# Sequence Changes in an Antibody Fv Against an Archaeal Winged Helix-Turn-Helix Protein

The target was a winged helix-turn-helix domain-containing protein from a Nanoarchaeota archaeon; the sequence shown may be one domain of it.

Target sequence: MIKHPELISFILRAKNRKRILSLLEKEYKLPAQLMKETGMYKSHVSRTLKELKDKRLIACKNPDDHTFRFYTLTKKGKVILKEVKEELV

Starting design, heavy and light chains, each numbered sequentially: VH: EVKLLESGGGLVQPGGSQKLSCAASGFTVSSYWMSWVRQAPGKGLEWIGEIMPDDGDTNYTPSLKDKFIISRDNAKNTLYLQMSKVRSEDTALYYCARDDSTALAYWGQGTTLTVSS VL: DIVMTQAAFSNPVTLGTSASISCRSSKSFSSRARQLLFYWYLQKPGQSPQLLIYQLTRRASGVPDRFSSSGSGTDFTLRISRVEAEDVGVYYCAQNVKRILTFGGGTKLEIK

Co-folded model of the target and the binder:
Amino acid sequence: MIKHPELISFILRAKNRKRILSLLEKEYKLPAQLMKETGMYKSHVSRTLKELKDKRLIACKNPDDHTFRFYTLTKKGKVILKEVKEELV
Amino acid sequence: EVKLLESGGGLVQPGGSQKLSCAASGFTVSSYWMSWVRQAPGKGLEWIGEIMPDDGDTNYTPSLKDKFIISRDNAKNTLYLQMSKVRSEDTALYYCARDDSTALAYWGQGTTLTVSS
Amino acid sequence: DIVMTQAAFSNPVTLGTSASISCRSSKSFSSRARQLLFYWYLQKPGQSPQLLIYQLTRRASGVPDRFSSSGSGTDFTLRISRVEAEDVGVYYCAQNVKRILTFGGGTKLEIK
């Protein structure tokens, strides 16, 4: 049973949302790392991070730092990413 | 002024359970990742795990995941460390610490747990 | 699992001279971003640990500029110029690249 169908759909409608969530699964990441690993421009990474943060799927570990902001999955983000992976099987 | 005060230590029998507390003042715990770290007598620092009190998300040192549960009560501005099936090697000074800039910038004085034989 | 390895004791130093404390990681910190997830802590005798260095090279508030840190790959070094008696204690390196914090075993700074 899919518990969060609207969030799963939100993620699957844009490949970059899933890619960024997956990259945050095991490591803290900076936006610059996400740019390099996805090939996305800075503005696209920033917009995607904002969208994911607004859905509470990610959080910034050190929000007061203006130079090096590290992102990670939230508890909700971990659950939703697992469900997205199961939906694609 | 940021302050962290651990409590709930003392003597515990092997196989028993114990719950430690960390009372925070000078800030709201719900906004910060918070860690528990322990130090056995004469030994180094061992990170147990962390919690984001806002959503209850936790990460643990993998080898300790089954022994410890980190929780919080945001209304009391307090963190907890629940232990089960304690053994003599769990005898240690237990610290709580606040994450700032991904580092443990603020530490309490610690509370000592002693597991009797 | 990233293991951080330190010698238990530094070479003893004379007050006013320089000391170095080494830390080696079991896996390479191959990117600048990962290197920023590296830290030094000091535990003075009878005290709680205190943060000395974060983001590889940045001194925490109140830490004198005679403390400096560098490193890359697997090798990291804390340097203390003009060692003072108050610098005595155990120095721990640490990292949390994969969201799991691990400390080195600690290096005790000794004064001749």
């Amino acid at each position: 049973m899919i518990k969060h169908p609207e969030l799963i759909s939100f993620i699957l409608r844009a490949k970059n949302r899933k890619r960024i969530l997956s990259l945050l699964e095991k490591e803290y990441k900076l936006p610059a790392q996400l740019m390099k690993e996805t090939g996305m421009y800075k503005s696209h990474v920033s917009r995607t991070l904002k969208e994911l943060k607004d859905k509470r799927l990610i959080a910034c570990k050190n929000p007061d730092d203006h130079t090096f902001r590290f992102y990670t999955l939230t508890k909700k983000g971990k659950v939703i990413l697992k469900e997205v992976k199961e939906e694609l099987v | 002024e940021v302050k962290l005060l651990e409590s709930g230590g003392g003597l515990v029998q092997p196989g028993g359970s114990q719950k430690l507390s960390c009372a925070a003042s000078g800030f709201t715990v719900s906004s910060y990742w918070m860690s528990w770290v322990r130090q056995a007598p004469g030994k180094g620092l061992e990170w147990i795990g962390e919690i984001m009190p806002d959503d209850g998300d936790t990460n643990y040192t993998p080898s300790l995941k089954d022994k410890f549960i980190i929780s919080r009560d945001n209304a009391k501005n307090t963190l907890y460390l629940q232990m089960s099936k304690v053994r003599s090697e769990d005898t240690a000074l237990y610290y709580c610490a606040r994450d700032d800039s991904t580092a443990l910038a603020y530490w309490g004085q610690g509370t000592t747990l002693t597991v009797s034989s | 699992d990233i293991v951080m390895t330190q010698a238990a004791f530094s070479n003893p130093v004379t007050l006013g001279t320089s000391a170095s404390i080494s830390c080696r990681s079991s896996k390479s910190f191959s990117s600048r971003a990962r290197q920023l997830l590296f830290y030094w802590y000091l535990q003075k005798p009878g005290q709680s640990p205190q943060l000395l260095i974060y983001q590889l090279t940045r001194r925490a508030s109140g830490v004198p500029d005679r403390f400096s840190s560098s490193g890359s790959g697997t090798d990291f070094t804390l340097r203390i110029s003009r060692v003072e008696a108050e610098d005595v204690g155990v120095y721990y390196c640490a990292q949390n690249v994969k969201r799991i914090l691990t400390f080195g075993g600690g290096t005790k700074l000794e004064i001749k």

No binding was measured for this document: every structure and every effect described here is a computed prediction.

**Round 1.** The mutations were heavy Thr102Tyr / light Leu37Met. Heavy Thr102 packed against target Lys61, Asn62 and Phe70, and light Leu37 against target Tyr28 and Phe70. The pair was predicted to destabilize the complex, so the starting sequence remained the working design. Tyr102 kept the old contacts and added Tyr28 and hydrogen bonds to the backbone of Lys61 and Phe70, while Met37 packed as leucine had. The contacts at the mutated positions do not explain the result; a lost backbone hydrogen bond between light Val97 and target Tyr28 may have contributed.

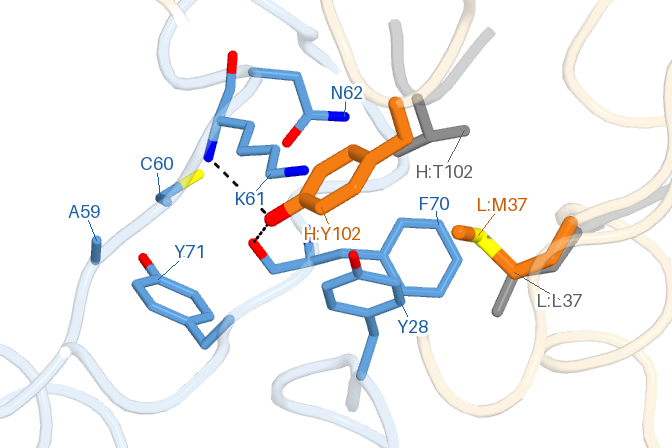
Close-up of heavy Thr102Tyr / light Leu37Met, with old side chains in gray, new ones in orange and target residues, including Tyr28, Lys61, Asn62 and Phe70, in blue. In every panel, a dashed line is a polar contact in that particular model; the text goes by what most predictions agree on, which may be fewer bonds.

**Round 2.** Heavy Glu50Gln / heavy Thr102Glu came next. Heavy Glu50 formed a salt bridge with target Lys61, and heavy Thr102 packed on Lys61, Asn62 and Phe70. The double mutant was expected to be a weaker binder and was not carried forward. Gln50 made only marginal contact with Tyr28, and Glu102 hydrogen-bonded to Asn62 but sat near the like-charged Asp65. A plausible reason is charge: one attraction was removed and one repulsion introduced.

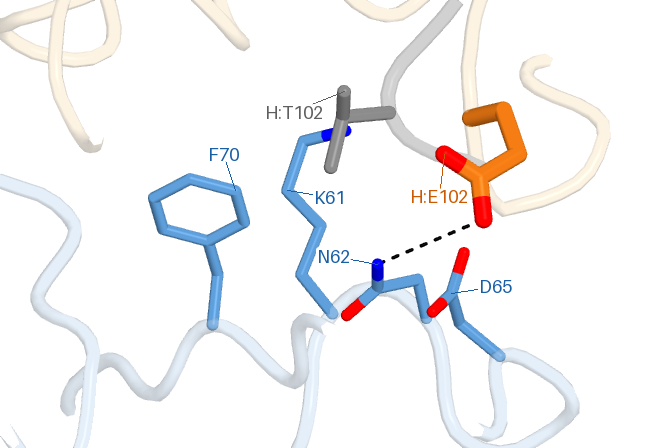
Close-up of heavy Thr102Glu, with target residues Lys61, Asn62, Asp65 and Phe70.

**Round 3.** The mutations were heavy Thr58Asp / light Leu37Phe. Heavy Thr58 lay at the margin of the interface, near target Lys78, whereas light Leu37 packed on target Tyr28 and Phe70. Together they were predicted to destabilize the complex strongly, and the working design stood. The model did not place the variant reliably, so its contacts cannot be read, nor can the two mutations be separated.

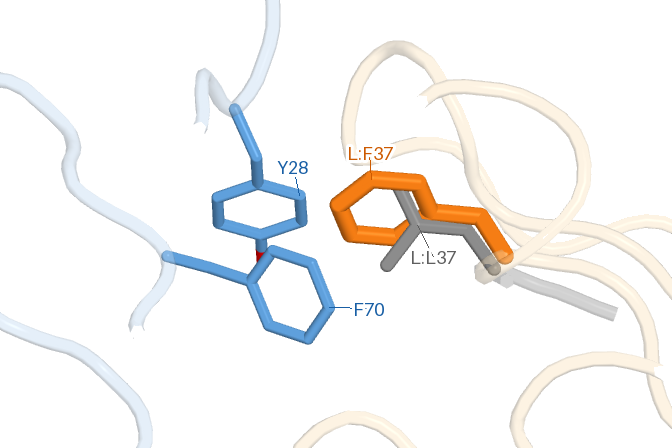
Close-up of light Leu37Phe, with target residues Tyr28 and Phe70.

**Round 4.** Heavy Gly56Ala / light Ser31Asn altered two peripheral positions: heavy Gly56 had slight contact with target Lys75, and light Ser31 with target Gln33. This pair was predicted to stabilize the complex, and both mutations entered the working design. Neither new side chain gained a firm contact. Instead, heavy Glu50 hydrogen-bonded to Tyr28, heavy Met52 packed on Thr74 and heavy Asp55 on Lys75. The benefit may therefore have come from small shifts in neighboring residues, though the model does not show which mutation caused them.

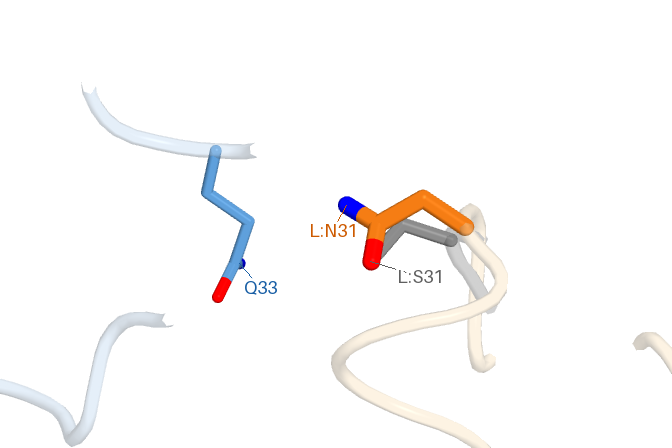
Close-up of light Ser31Asn, with target residue Gln33.

**Round 5.** In heavy Met52Gln / heavy Thr58Trp, the old Met52 packed on target Thr74, while Thr58 had no lasting contact. The new pair was expected to be a stronger binder still, and it joined the working design. Gln52 hydrogen-bonded to the backbone of Leu73, and Trp58 grazed Lys75. Nearby, heavy Trp33 gained packing on Cys60 and a hydrogen bond to its backbone, and heavy Ala56 packed on Thr74. These gains came despite lost contacts from heavy Asp55 to Lys75 and from light Arg58 to Asp65. Glutamine's polar side chain probably suited the exposed backbone better than methionine's.

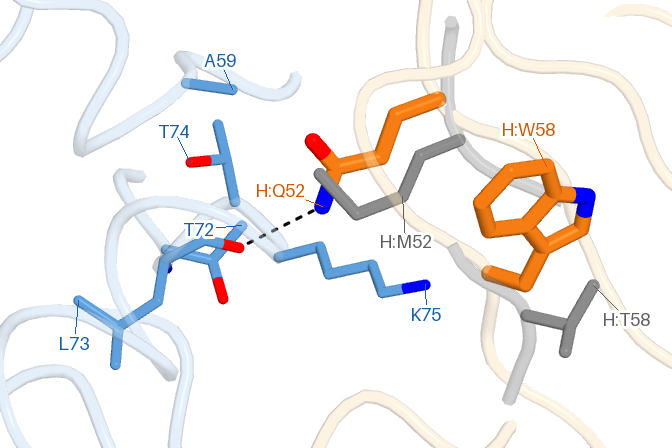
Close-up of heavy Met52Gln / heavy Thr58Trp, with target residues including Leu73, Thr74 and Lys75.

**Round 6.** Light Asn31Met / light Arg34Met were tested. Light Asn31 lightly touched target Gln33; light Arg34 held a salt bridge with target Glu27. A much weaker binder was expected, and the working design was kept. Met31 behaved like asparagine, but Met34 had no lasting contact, and the backbone hydrogen bond from light Val97 to Tyr28 disappeared. The likeliest reason is that uncharged methionine could not pair with Glu27.

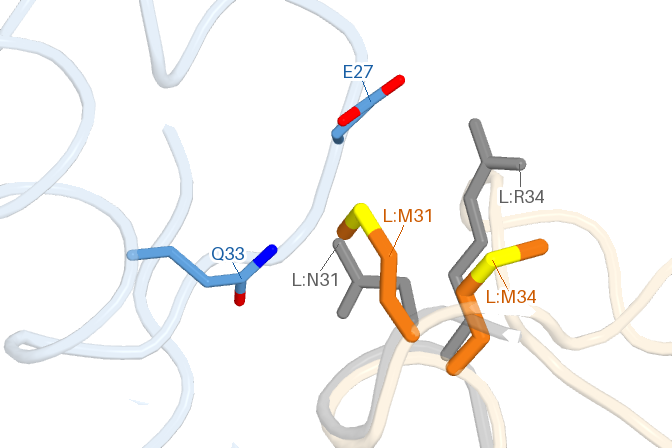
Close-up of light Asn31Met / light Arg34Met, with target residues Glu27 and Gln33.

**Round 7.** Light Leu36Ile / light Leu37Ile changed two adjacent leucines, the first packed on target Phe68 and Phe70, the second on target Tyr28 and Phe70. The complex was predicted to be heavily destabilized, leaving the working design as it was. Ile37 preserved its contacts, but Ile36 lost both phenylalanines, and the salt bridge from light Arg34 to Glu27 broke. Isoleucine's different branching may have fitted poorly at position 36, although the mutations were not tested apart.

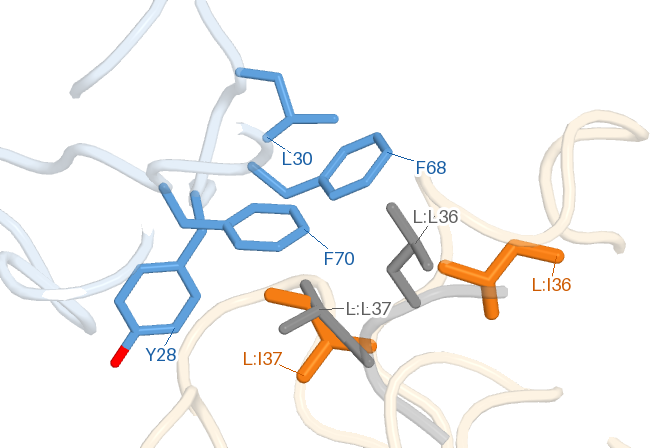
Close-up of light Leu36Ile / light Leu37Ile, with target residues Tyr28, Leu30, Phe68 and Phe70.

**Round 8.** The next mutations were heavy Asp57Glu / light Asn31Tyr. Heavy Asp57 packed on target Thr74 and Lys75 and formed a salt bridge with Lys78; light Asn31 was again marginal, near Gln33. This version was expected to bind far more weakly and was set aside. Glu57 merely grazed Lys75, Tyr31 merely grazed Lys36, and heavy Trp33 lost its contacts with Cys60. Since glutamate keeps the negative charge, its extra length is a possible cause.

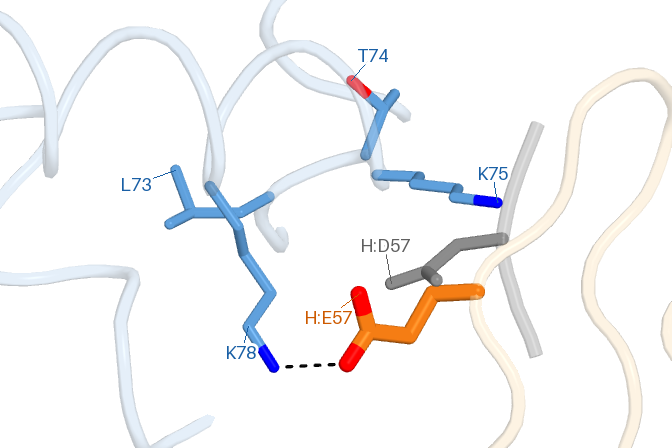
Close-up of heavy Asp57Glu, with target residues Leu73, Thr74, Lys75 and Lys78.

**Round 9.** Heavy Trp33Asp / light Asn96Phe followed. Heavy Trp33 packed on target Cys60, Lys61 and Thr72 and hydrogen-bonded to the backbone of Cys60, while light Asn96 lay loosely near Tyr28 and Lys61. Strong destabilization was predicted, and neither mutation was retained. No dependable placement of the variant emerged, so no new contacts can be described. Small, charged aspartate could not be expected to replace tryptophan's broad aromatic surface, but a share for Phe96 cannot be excluded.

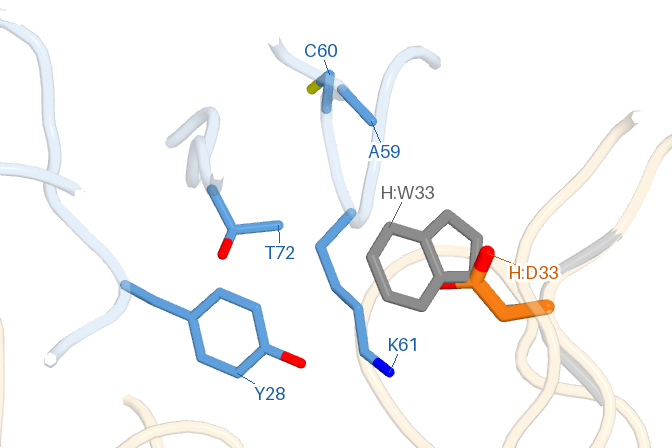
Close-up of heavy Trp33Asp, the variant laid onto the earlier design's pose, with target residues including Cys60, Lys61 and Thr72.

**Round 10.** In heavy Asp57Gln / light Leu37Trp, the aspartate packed on target Thr74 and Lys75 and bridged to Lys78; the leucine packed on target Tyr28 and Phe70. The result was expected to be a much weaker binder, so the working design persisted. Gln57 still packed on Lys78 but without a salt bridge, whereas Trp37 kept both old contacts and added Lys61. Light Val97 lost its contacts with Glu27 and Tyr28. Loss of the charge at heavy 57 offers one likely reason.

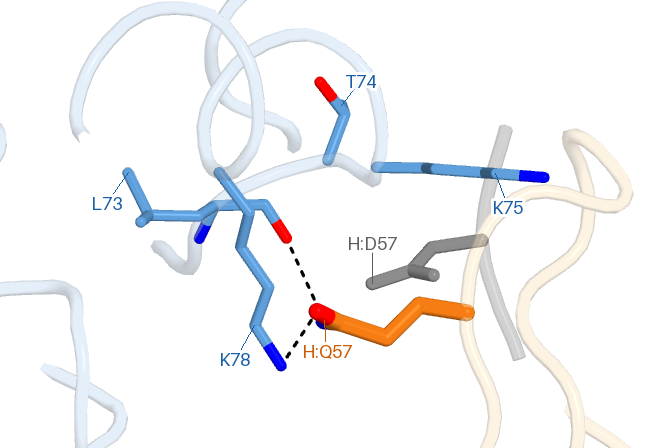
Close-up of heavy Asp57Gln, with target residues Leu73, Thr74, Lys75 and Lys78.

**Round 11.** Heavy Thr102Tyr returned, now with light Val97Ile. Heavy Thr102 packed on target Lys61 and Asn62; light Val97 packed on Glu27 and shared a backbone hydrogen bond with Tyr28. The pair was predicted to destabilize the complex greatly and was dropped. Tyr102 found no lasting contact, and Ile97 kept Glu27 but lost the backbone bond. Added bulk at one or both positions may have disturbed the fit.

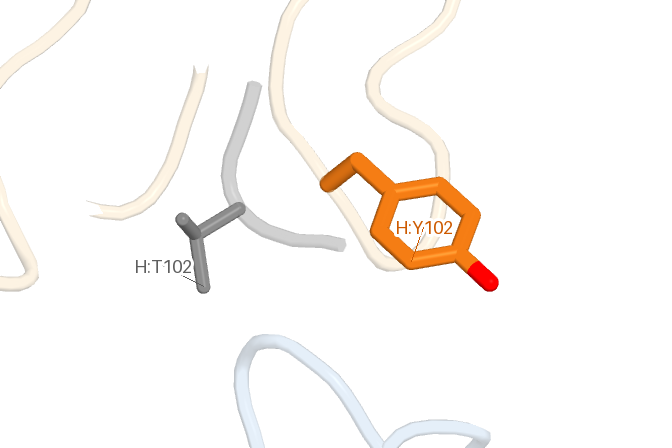
Close-up of heavy Thr102Tyr, the old binder laid onto the new pose, with no target residue close enough to be drawn.

**Round 12.** Heavy Gln52Asp / light Arg32Asn replaced a glutamine hydrogen-bonded to the backbone of target Leu73 and an arginine packed on target Phe68. Binding was expected to weaken severely, and the working design did not change. Asp52 only skimmed Thr74, and Asn32 had no lasting contact. Both replacements are shorter, which probably left those contacts out of reach.

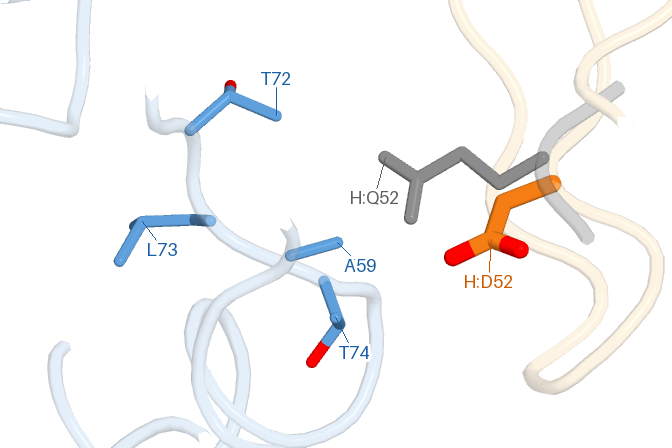
Close-up of heavy Gln52Asp, with target residues Ala59, Thr72, Leu73 and Thr74.

**Round 13.** The mutations were heavy Trp33His / light Leu36Pro. Heavy Trp33 packed on target Cys60, Lys61 and Thr72 and hydrogen-bonded to the backbone of Cys60; light Leu36 packed on Phe68 and Phe70. Predicted destabilization was again large, and both original residues stayed. With no trustworthy pose for the variant, its contacts remain unknown. Histidine is aromatic but much smaller than tryptophan, a possible weakness, though proline could equally have been to blame.

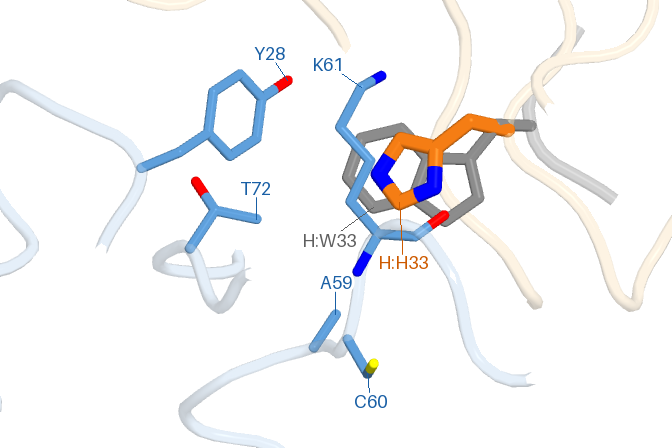
Close-up of heavy Trp33His, with target residues including Cys60, Lys61 and Thr72.

**Round 14.** Heavy Ala56Leu / heavy Asp57Leu altered neighbors. Heavy Ala56 packed on target Thr74 and shared a backbone hydrogen bond with Lys75; heavy Asp57 packed on Thr74 and Lys75 and bridged to Lys78. A far weaker binder was expected, and the working design was retained. Leu56 had no lasting contact and Leu57 only brushed Lys75. Uncharged leucine could not replace the pairing with Lys78, a likely part of the loss.

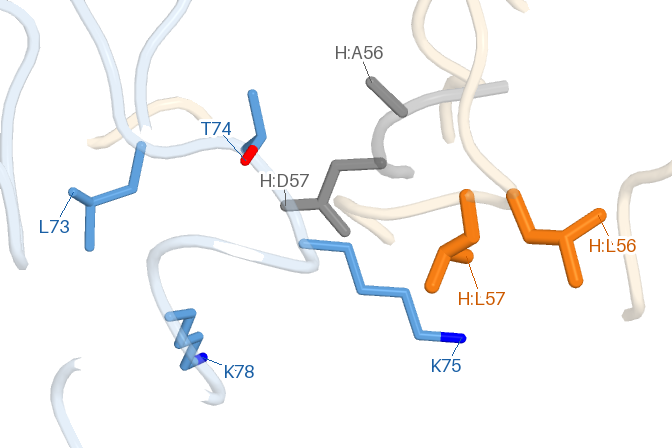
Close-up of heavy Ala56Leu / heavy Asp57Leu, with target residues Leu73, Thr74, Lys75 and Lys78.

**Round 15.** Heavy Trp58Phe / light Leu37Gly were introduced where heavy Trp58 grazed target Lys75 and light Leu37 packed on Tyr28 and Phe70. The complex was predicted to be much less stable, so neither mutation was adopted. The variant's pose was too uncertain to read. Glycine has no side chain with which to fill leucine's place, the more probable cause given how little Trp58 touched.

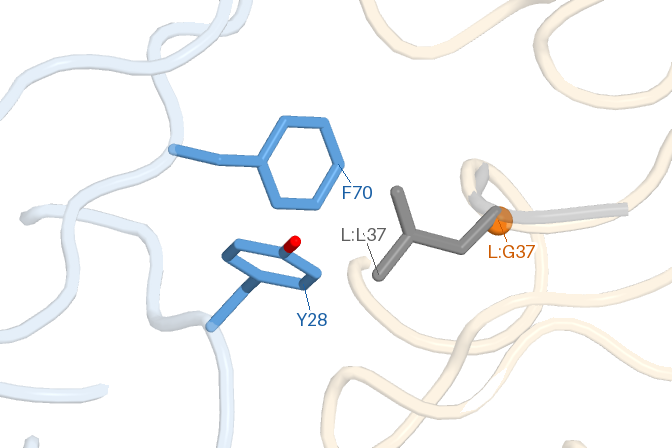
Close-up of light Leu37Gly, with target residues Tyr28 and Phe70.

**Round 16.** Heavy Ala56Glu / heavy Thr102Tyr were combined. Heavy Ala56 packed on target Thr74 and shared a backbone hydrogen bond with Lys75; heavy Thr102 packed on Lys61 and Asn62. The pair was expected to be a weaker binder, and the working design was left intact. Glu56 had no lasting contact, although Tyr102 packed on Tyr28, Lys61 and Phe70 and hydrogen-bonded to the backbone of Lys61 and Phe70. Heavy Trp33 lost its contacts with Cys60 and Thr72. Glutamate's size may have been unwelcome where alanine fitted.

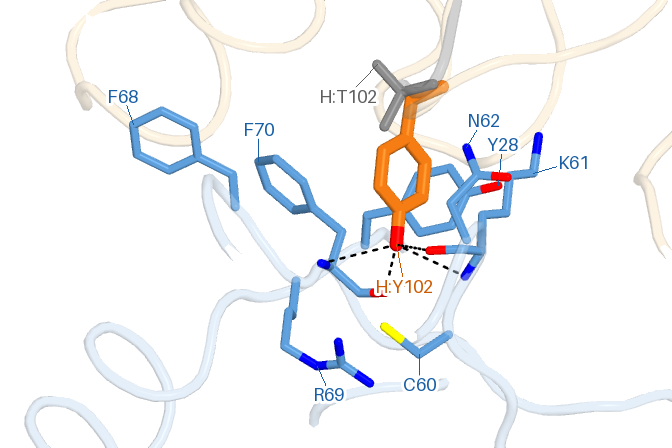
Close-up of heavy Thr102Tyr, with target residues including Tyr28, Lys61, Asn62 and Phe70.

The best design overall was therefore the one from round 5, carrying heavy Gly56Ala, Met52Gln and Thr58Trp and light Ser31Asn. It was predicted to bind much more strongly than the starting design.

Final design: VH: EVKLLESGGGLVQPGGSQKLSCAASGFTVSSYWMSWVRQAPGKGLEWIGEIQPDDADWNYTPSLKDKFIISRDNAKNTLYLQMSKVRSEDTALYYCARDDSTALAYWGQGTTLTVSS VL: DIVMTQAAFSNPVTLGTSASISCRSSKSFSNRARQLLFYWYLQKPGQSPQLLIYQLTRRASGVPDRFSSSGSGTDFTLRISRVEAEDVGVYYCAQNVKRILTFGGGTKLEIK

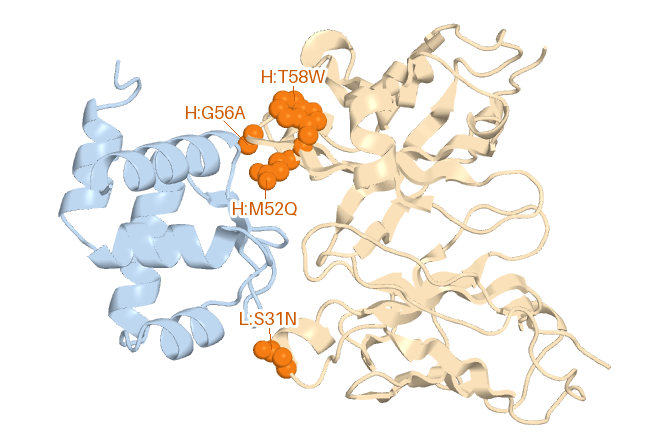
The whole final complex, with the target in pale blue, the binder in pale orange and the side chains that differ from the start as orange spheres.

**What this target wants from a binder**

The predictions favor a heavy chain that presents a large aromatic residue at 33, against Cys60, Lys61 and Thr72, and acids facing the target's lysines: Glu50 toward Lys61 and Asp57 toward Lys78. At 57, glutamate, glutamine and leucine all accompanied large losses, so both charge and length seem to matter. Position 52 favors glutamine, which can reach the backbone of Leu73, and position 56 favors small alanine over leucine or glutamate. Threonine remains the best choice seen at 102: tyrosine lost in three different pairings, even when it gained contacts.

On the light chain, the predictions favor leucine at 36 and 37 against Tyr28, Phe68 and Phe70, arginine at 34 to pair with Glu27, and arginine at 32 against Phe68. Valine at 97 supports a backbone hydrogen bond to Tyr28. The things to avoid are acids near Asp65, uncharged replacements for the residues in salt bridges, and reshaping of the leucine pair. Because every round joined two mutations, these lessons describe likely contributions, not isolated effects.